A phenylalanine sat in a loop of the endolytic peptidoglycan transglycosylase RlpA, with a nanobody modelled around its ring. RlpA was our target, and the nanobody was the binder to be edited. Every structure, and every rise or fall in binding, came from computation, with no measurement to confirm it.

The target sequence: MRSPAPPLALLLVGLALAGCASSRSGHECGRASWYGLDGNRTANGEIANSRGMTAAHPSLPFGTKMRVKNMDNGRTVTVRINDRGPFAKGRVVDVTEAAAMRLGFRDAGVARVCLARS

The starting nanobody: AVQLQASGGGFVQPGGSLRLSCAASGFTFSSSTMGWFRQAPGKEREFVSAIDGSDGSTYYADSVKGRFTISRDNSKNTVYLQMNSLRAEDTATYYCAAEVRYRGPSGAEGVAYYWGQGTQVTVSS

With both chains numbered sequentially, rather than by an antibody scheme, that phenylalanine was F87. Around it lay the binder's T33, F37, A97, E99 and Y113. The binder's long CDR3 loop also reached the target's W34, L37, N40 and D94, while its framework met P61, F62, D83 and R84. Each trial made one or two swaps in the parent sequence, meaning the best design up to that point, and was compared with it.

The first trial, G110M+Y114F in CDR3, lowered predicted affinity. Methionine leaned on the target's W34, which glycine had only grazed, and the ring at 114, now without its hydroxyl, touched target L37 as well as N40. Elsewhere, though, the binder's Y113 lost its backbone hydrogen bond to N40, Y102 left L37, and A108 left target R106. Those losses may have outweighed the gains.

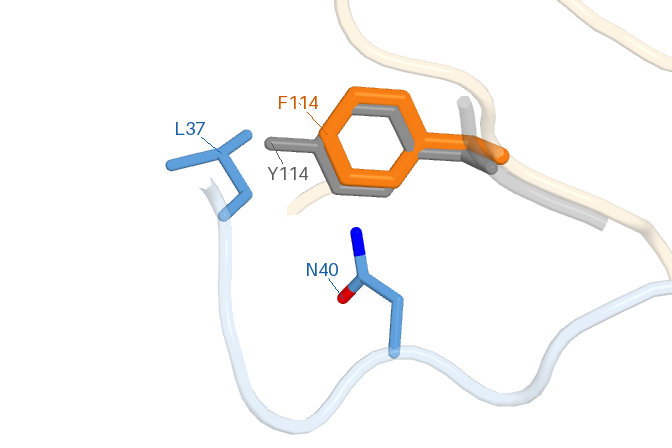
Y114F is shown near L37 and N40, with the old side chain gray, the new one orange and the target's residues blue. In every panel, a dashed line is a polar contact in that particular model; the text goes by what most predictions agree on, which may be fewer bonds.

Next came Y113A, and computed binding went down sharply. This CDR3 tyrosine had rested against the target's G85, P86 and F87, hydrogen-bonding to D94 and, through its backbone, to N40. With alanine, the nanobody could not be placed reliably, which suggested that the large side chain served as an anchor.

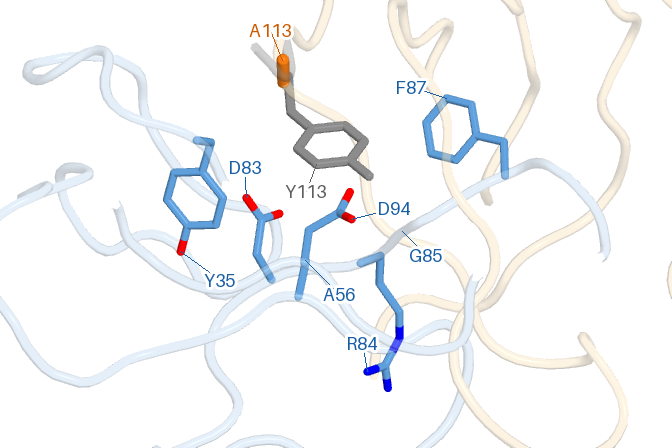
Y113A is laid onto the parent's pose, among target residues including G85, F87 and D94.

With T33D, in CDR1, predicted affinity stayed about level, and the parent sequence was retained. Threonine had lain against the target's F87, whereas aspartate only brushed F87, A88 and R91. A negative charge near the arginine perhaps made up for the looser fit.

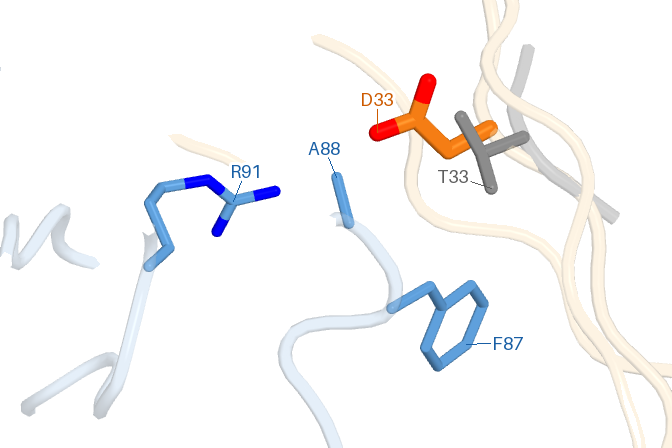
T33D appears beside the target's F87, A88 and R91.

The CDR3 pair V111D+Y113F weakened the modelled interaction. Aspartate kept valine's backbone hydrogen bond with target W34 and added a salt bridge to R91, but it also brought a negative charge close to the target's D94. Phenylalanine still touched P86 and D94 and reached Y35, yet lacked tyrosine's hydrogen bonds to D94 and N40. Either the repulsion or the missing bonds could have been responsible.

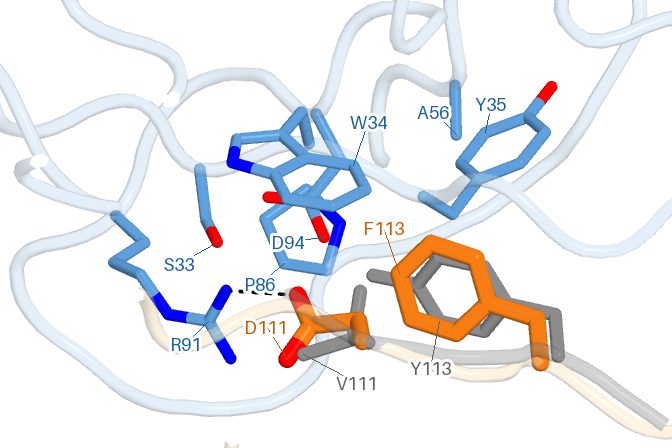
V111D+Y113F is drawn with target residues including W34, Y35, R91 and D94.

E99V+Y113V, also in CDR3, was strongly disfavored by the calculation. Glutamate had offered a salt bridge to target R91 and a hydrogen bond to the F87 backbone. Valine's short side chain could supply neither, nor replace the ring at 113, and no dependable binding arrangement emerged. Since shrinking Y113 had already been costly alone, this said little about position 99.

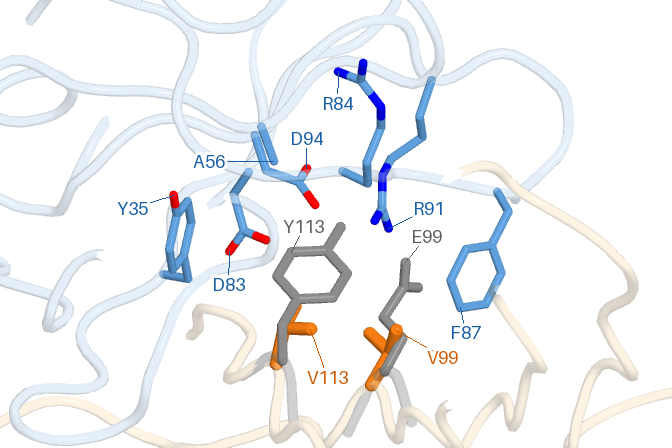
E99V+Y113V is shown near the target's F87, R91 and D94.

A97I, at the base of CDR3, gave a much lower predicted affinity. Alanine's methyl group had sat directly against target F87, and with isoleucine the complex became uncertain. The likely reading was that a branched side chain took up room the ring needed.

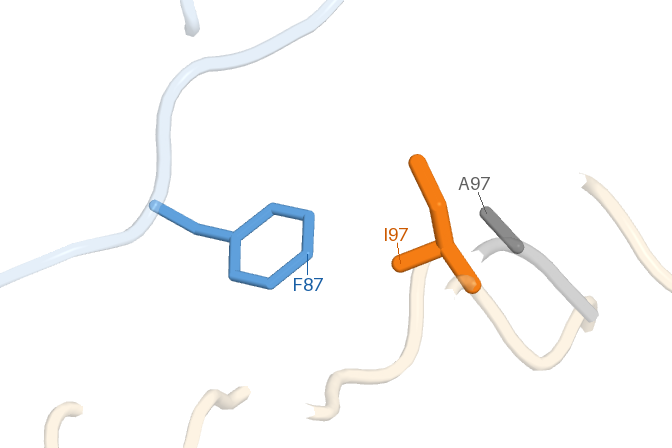
A97I is seen next to the target's F87.

Computed binding fell steeply with Y113R+Y114V. These neighboring CDR3 tyrosines had covered the target's F87 loop, D94 and N40 between them, but the variant found no convincing position. Arginine might in principle have paired with D94, yet an opposite charge was apparently not enough with both rings gone.

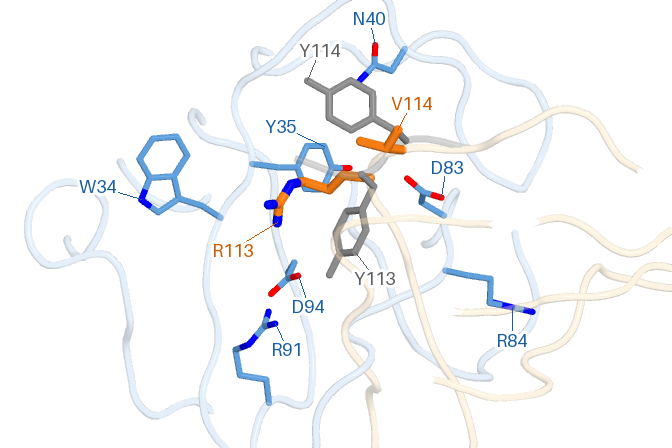
Y113R+Y114V is overlaid on the parent's pose, near the target's Y35, N40 and D94.

Y102T+Y113K made the modelled interaction far weaker. The binder's Y102, in CDR3, had spread across target W34, G36 and L37, a surface that threonine seemed too small to cover. Lysine at 113 offered length and charge but no flat face. The model was too uncertain to show new contacts, and the two effects could not be separated.

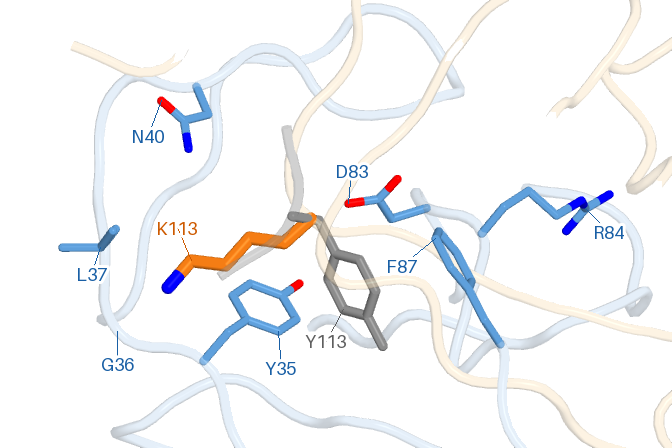
Y113K is placed on the parent's pose, with the target's Y35, N40 and F87 among the residues drawn.

Then came Y59Q+E99M, which raised predicted affinity and became the parent sequence. In CDR2, position 59 traded tyrosine's contact with target K89 for a glutamine hydrogen bond to the F87 backbone. In CDR3, methionine gave up glutamate's hydrogen bond and its salt bridge to R91, and settled against P86 and F87. A flexible, nonpolar side chain plausibly suited those two rings, and it removed a negative charge from beside target D94. This trial alone could not divide the credit.

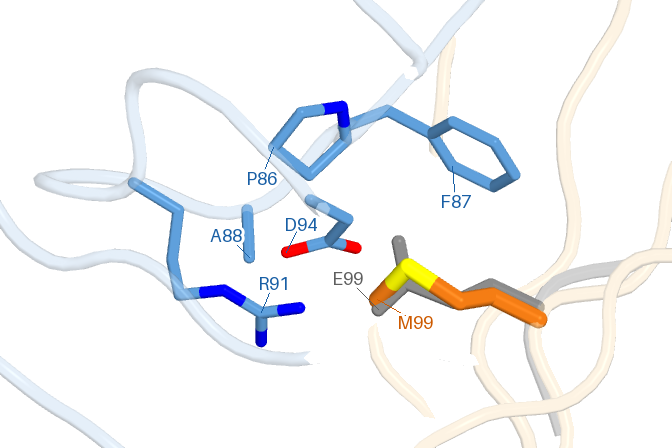
E99M is shown with the target's P86, F87, A88, R91 and D94.

The calculation heavily disfavored G110P+Y113A. In CDR3, glycine had only skimmed the target's S33 and W34, while tyrosine had contacted A56, G85, F87 and D94. No trustworthy complex remained. Proline may have strained the loop, but the earlier result for Y113A offered explanation enough.

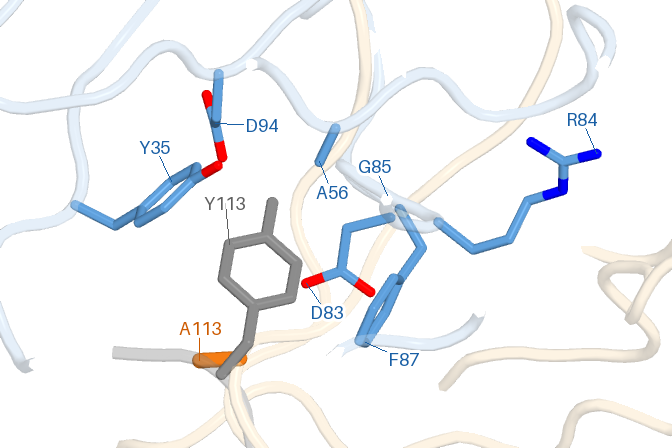
Y113A is superimposed on the parent's pose, near the target's A56, G85, F87 and D94.

With R101P+E109R, computed binding went up, and both CDR3 swaps were carried forward. Position 101 had no lasting contact with the target before or after. At 109, glutamate had made only glancing contacts around target S33 and W34, whereas arginine hydrogen-bonded to W34 through its own backbone. Because that bond needed no particular side chain, the gain may have come from loop shape, perhaps stiffened by proline, although neither swap was tested alone.

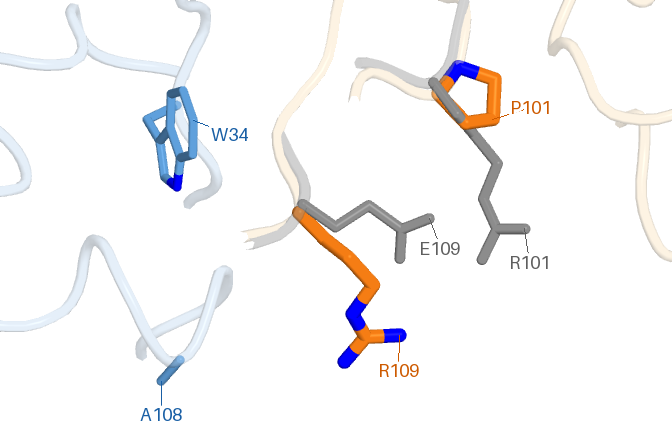
R101P+E109R is drawn with the target's W34 and A108.

G35Y, in CDR1, left predicted affinity far lower. Glycine had scarcely reached target F87. Tyrosine did reach it, but the binder's T33, A50 and A97 all lost their contact with that ring, while Y114 gained one with target L37. One bulky residue seemed to have spoiled a pocket formed by several small ones.

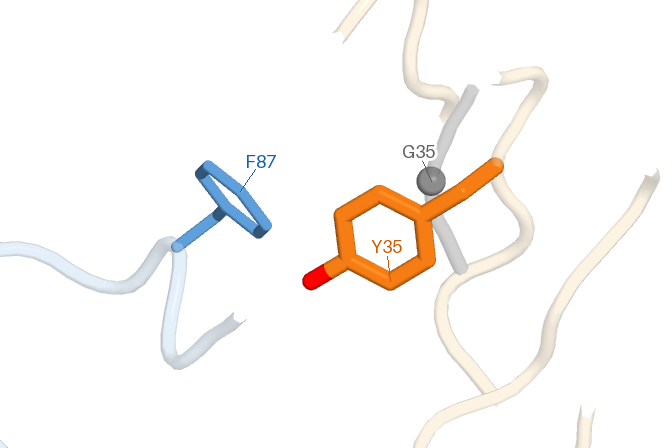
G35Y appears alongside the target's F87.

T33N strengthened the modelled interaction and joined the parent sequence. Like threonine, this CDR1 asparagine lay against target F87, but it also hydrogen-bonded to that residue's backbone. Meanwhile the binder's Q59 lost its own bond there, F47 slipped off the ring, and Y114 picked up target L37. An amide can donate a hydrogen bond where a charged aspartate cannot, which may explain why the similarly shaped T33D had brought no gain.

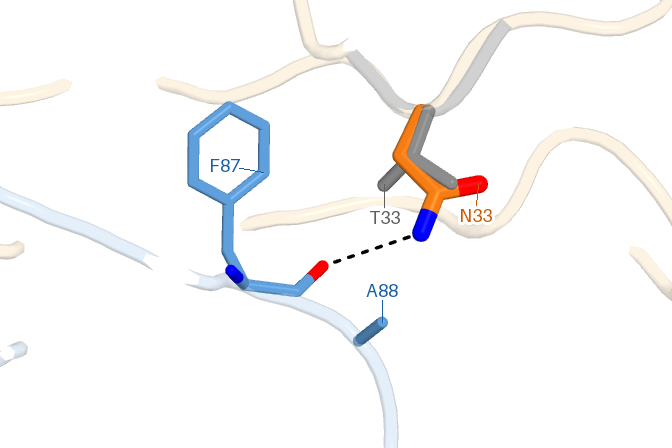
T33N is shown beside the target's F87 and A88.

G35Y was then tried on this new parent sequence, and computed binding again dropped a long way. Tyrosine met target F87, and the binder's F47 regained contact, but A50 lost the ring and N33 lost both its contact and its hydrogen bond. Glycine's value appeared to be the space it left open.

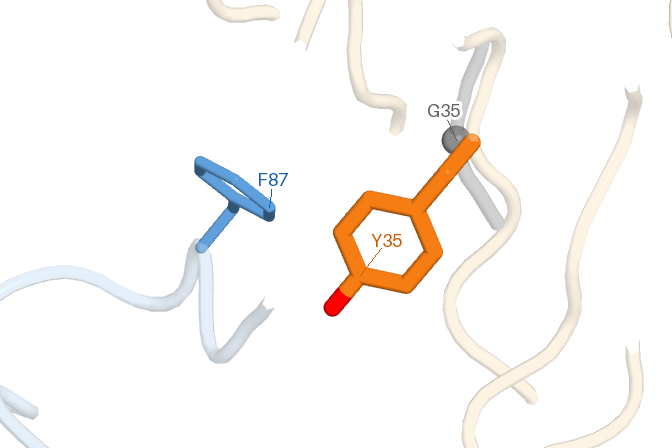
G35Y is pictured with the target's F87.

G110M+Y114S was disfavored by a wide margin in the calculation. Tyrosine 114 had rested on the target's L37 and N40, and glycine 110 had lightly touched S33 and W34. Neither replacement held a steady contact, and the nanobody sat differently. G110M had cost less when paired with Y114F, hinting that a ring at 114 mattered, though the parent sequences differed.

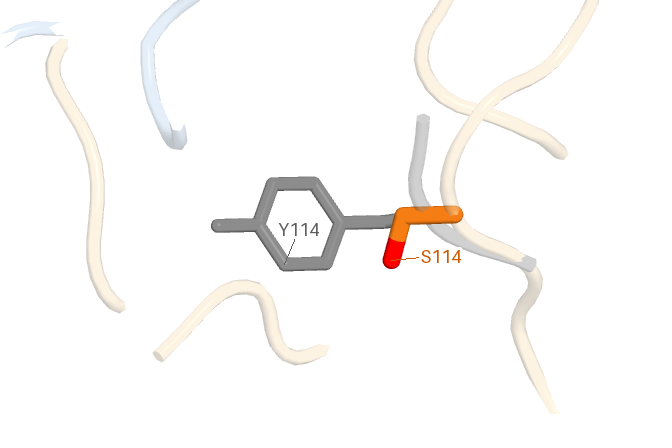
Y114S is shown with the old binder laid onto the new pose and no target residue close enough to draw.

Predicted affinity was much lower for Y113N. Asparagine preserved the backbone hydrogen bond to target N40, but lost tyrosine's fit against A56, G85 and D94, along with the hydrogen bond to D94. A small polar group evidently could not stand in for a ring that filled the space and held a hydroxyl at its far end.

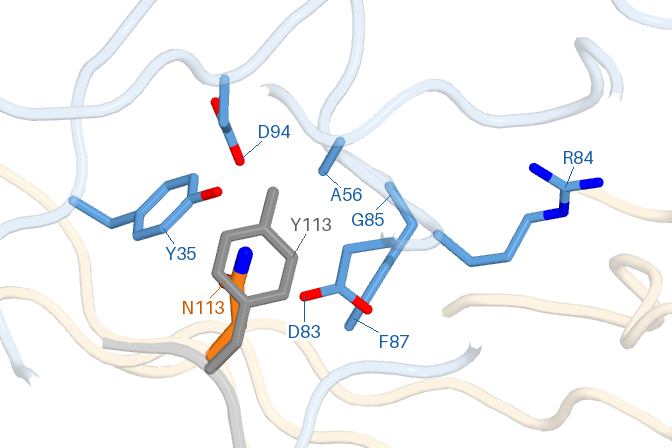
Y113N is drawn among target residues including A56, G85 and D94.

M99E put the original glutamate back into CDR3, and the modelled interaction got weaker. The salt bridge to target R91 returned, as did the binder's Q59 bond to F87. But contact with P86 disappeared, the charge again sat near target D94, and N33 lost its hydrogen bond to F87. This single swap showed that the calculation preferred methionine in this setting, probably for its nonpolar fit and lack of charge.

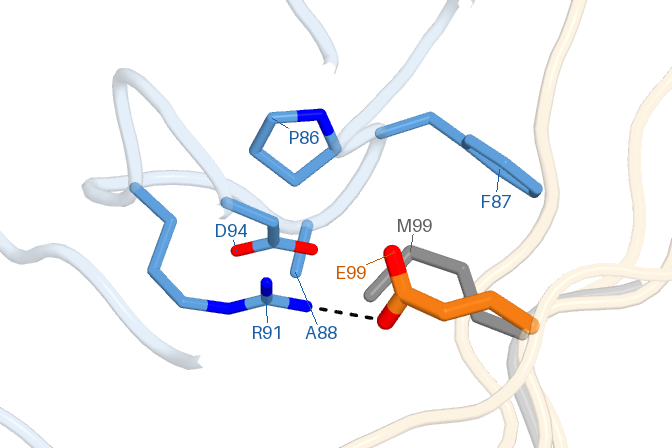
M99E is seen with the target's P86, F87, R91 and D94.

With M99E+R109W, computed binding went down. Glutamate again paired with target R91, lay near D94 and gave up P86, while the binder's N33 lost its hydrogen bond. Tryptophan kept the backbone bond to target W34 and added contacts with A5, P7 and L10, near the target's amino terminus. That extra surface did not rescue the pair.

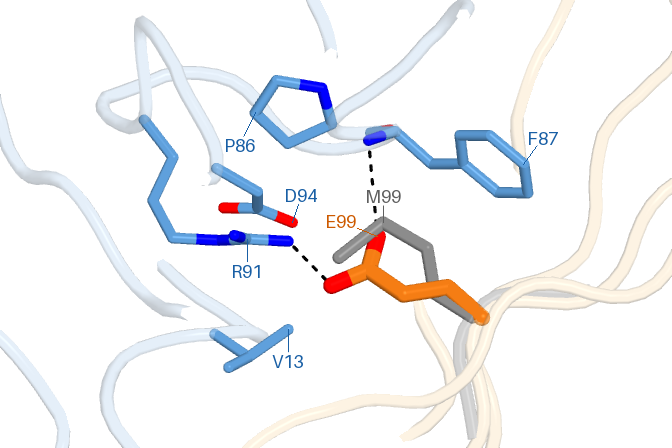
M99E is shown with the old binder laid onto the new pose, near the target's V13, P86, F87, R91 and D94.

The best design overall was therefore T33N+Y59Q+E99M+R101P+E109R, with a confidently modelled interface and a predicted affinity far above that of the start.

Its sequence: AVQLQASGGGFVQPGGSLRLSCAASGFTFSSSNMGWFRQAPGKEREFVSAIDGSDGSTQYADSVKGRFTISRDNSKNTVYLQMNSLRAEDTATYYCAAMVPYRGPSGARGVAYYWGQGTQVTVSS

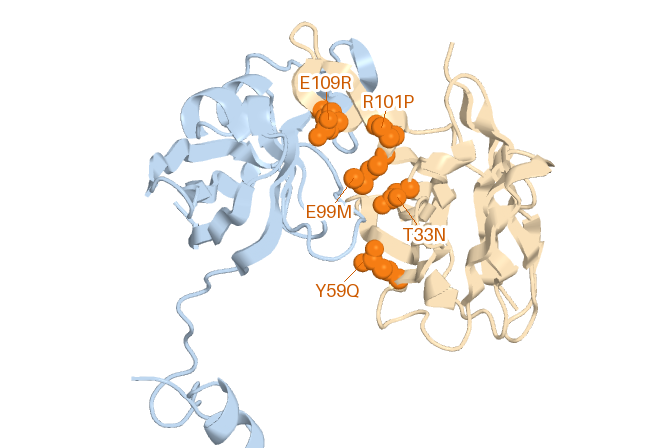
The whole final complex is shown with the target pale blue, the binder pale orange and the side chains that differ from the start as orange spheres.

So what did this target want from a binder? The predictions favored a close but uncrowded pocket for its F87: glycine at binder position 35, alanine at 97, methionine at 99 against P86 and F87, and asparagine at 33 to hydrogen-bond to the loop's backbone. They also favored tyrosine at 113, bonded to target D94, since every variant that replaced it fared worse.

With less direct support, they favored aromatic rings at 102 and 114 around target L37, and a CDR3 carrying P101 and R109, with backbone bonds from 109 and 111 to target W34. The framework's F37, E44, R45 and W115 held the patch around target R84, but were never varied. The changes to avoid, by these predictions, were bulk at 35 or 97, loss of the tyrosine at 113, and a negative charge beside the target's D94, even when it came with a salt bridge.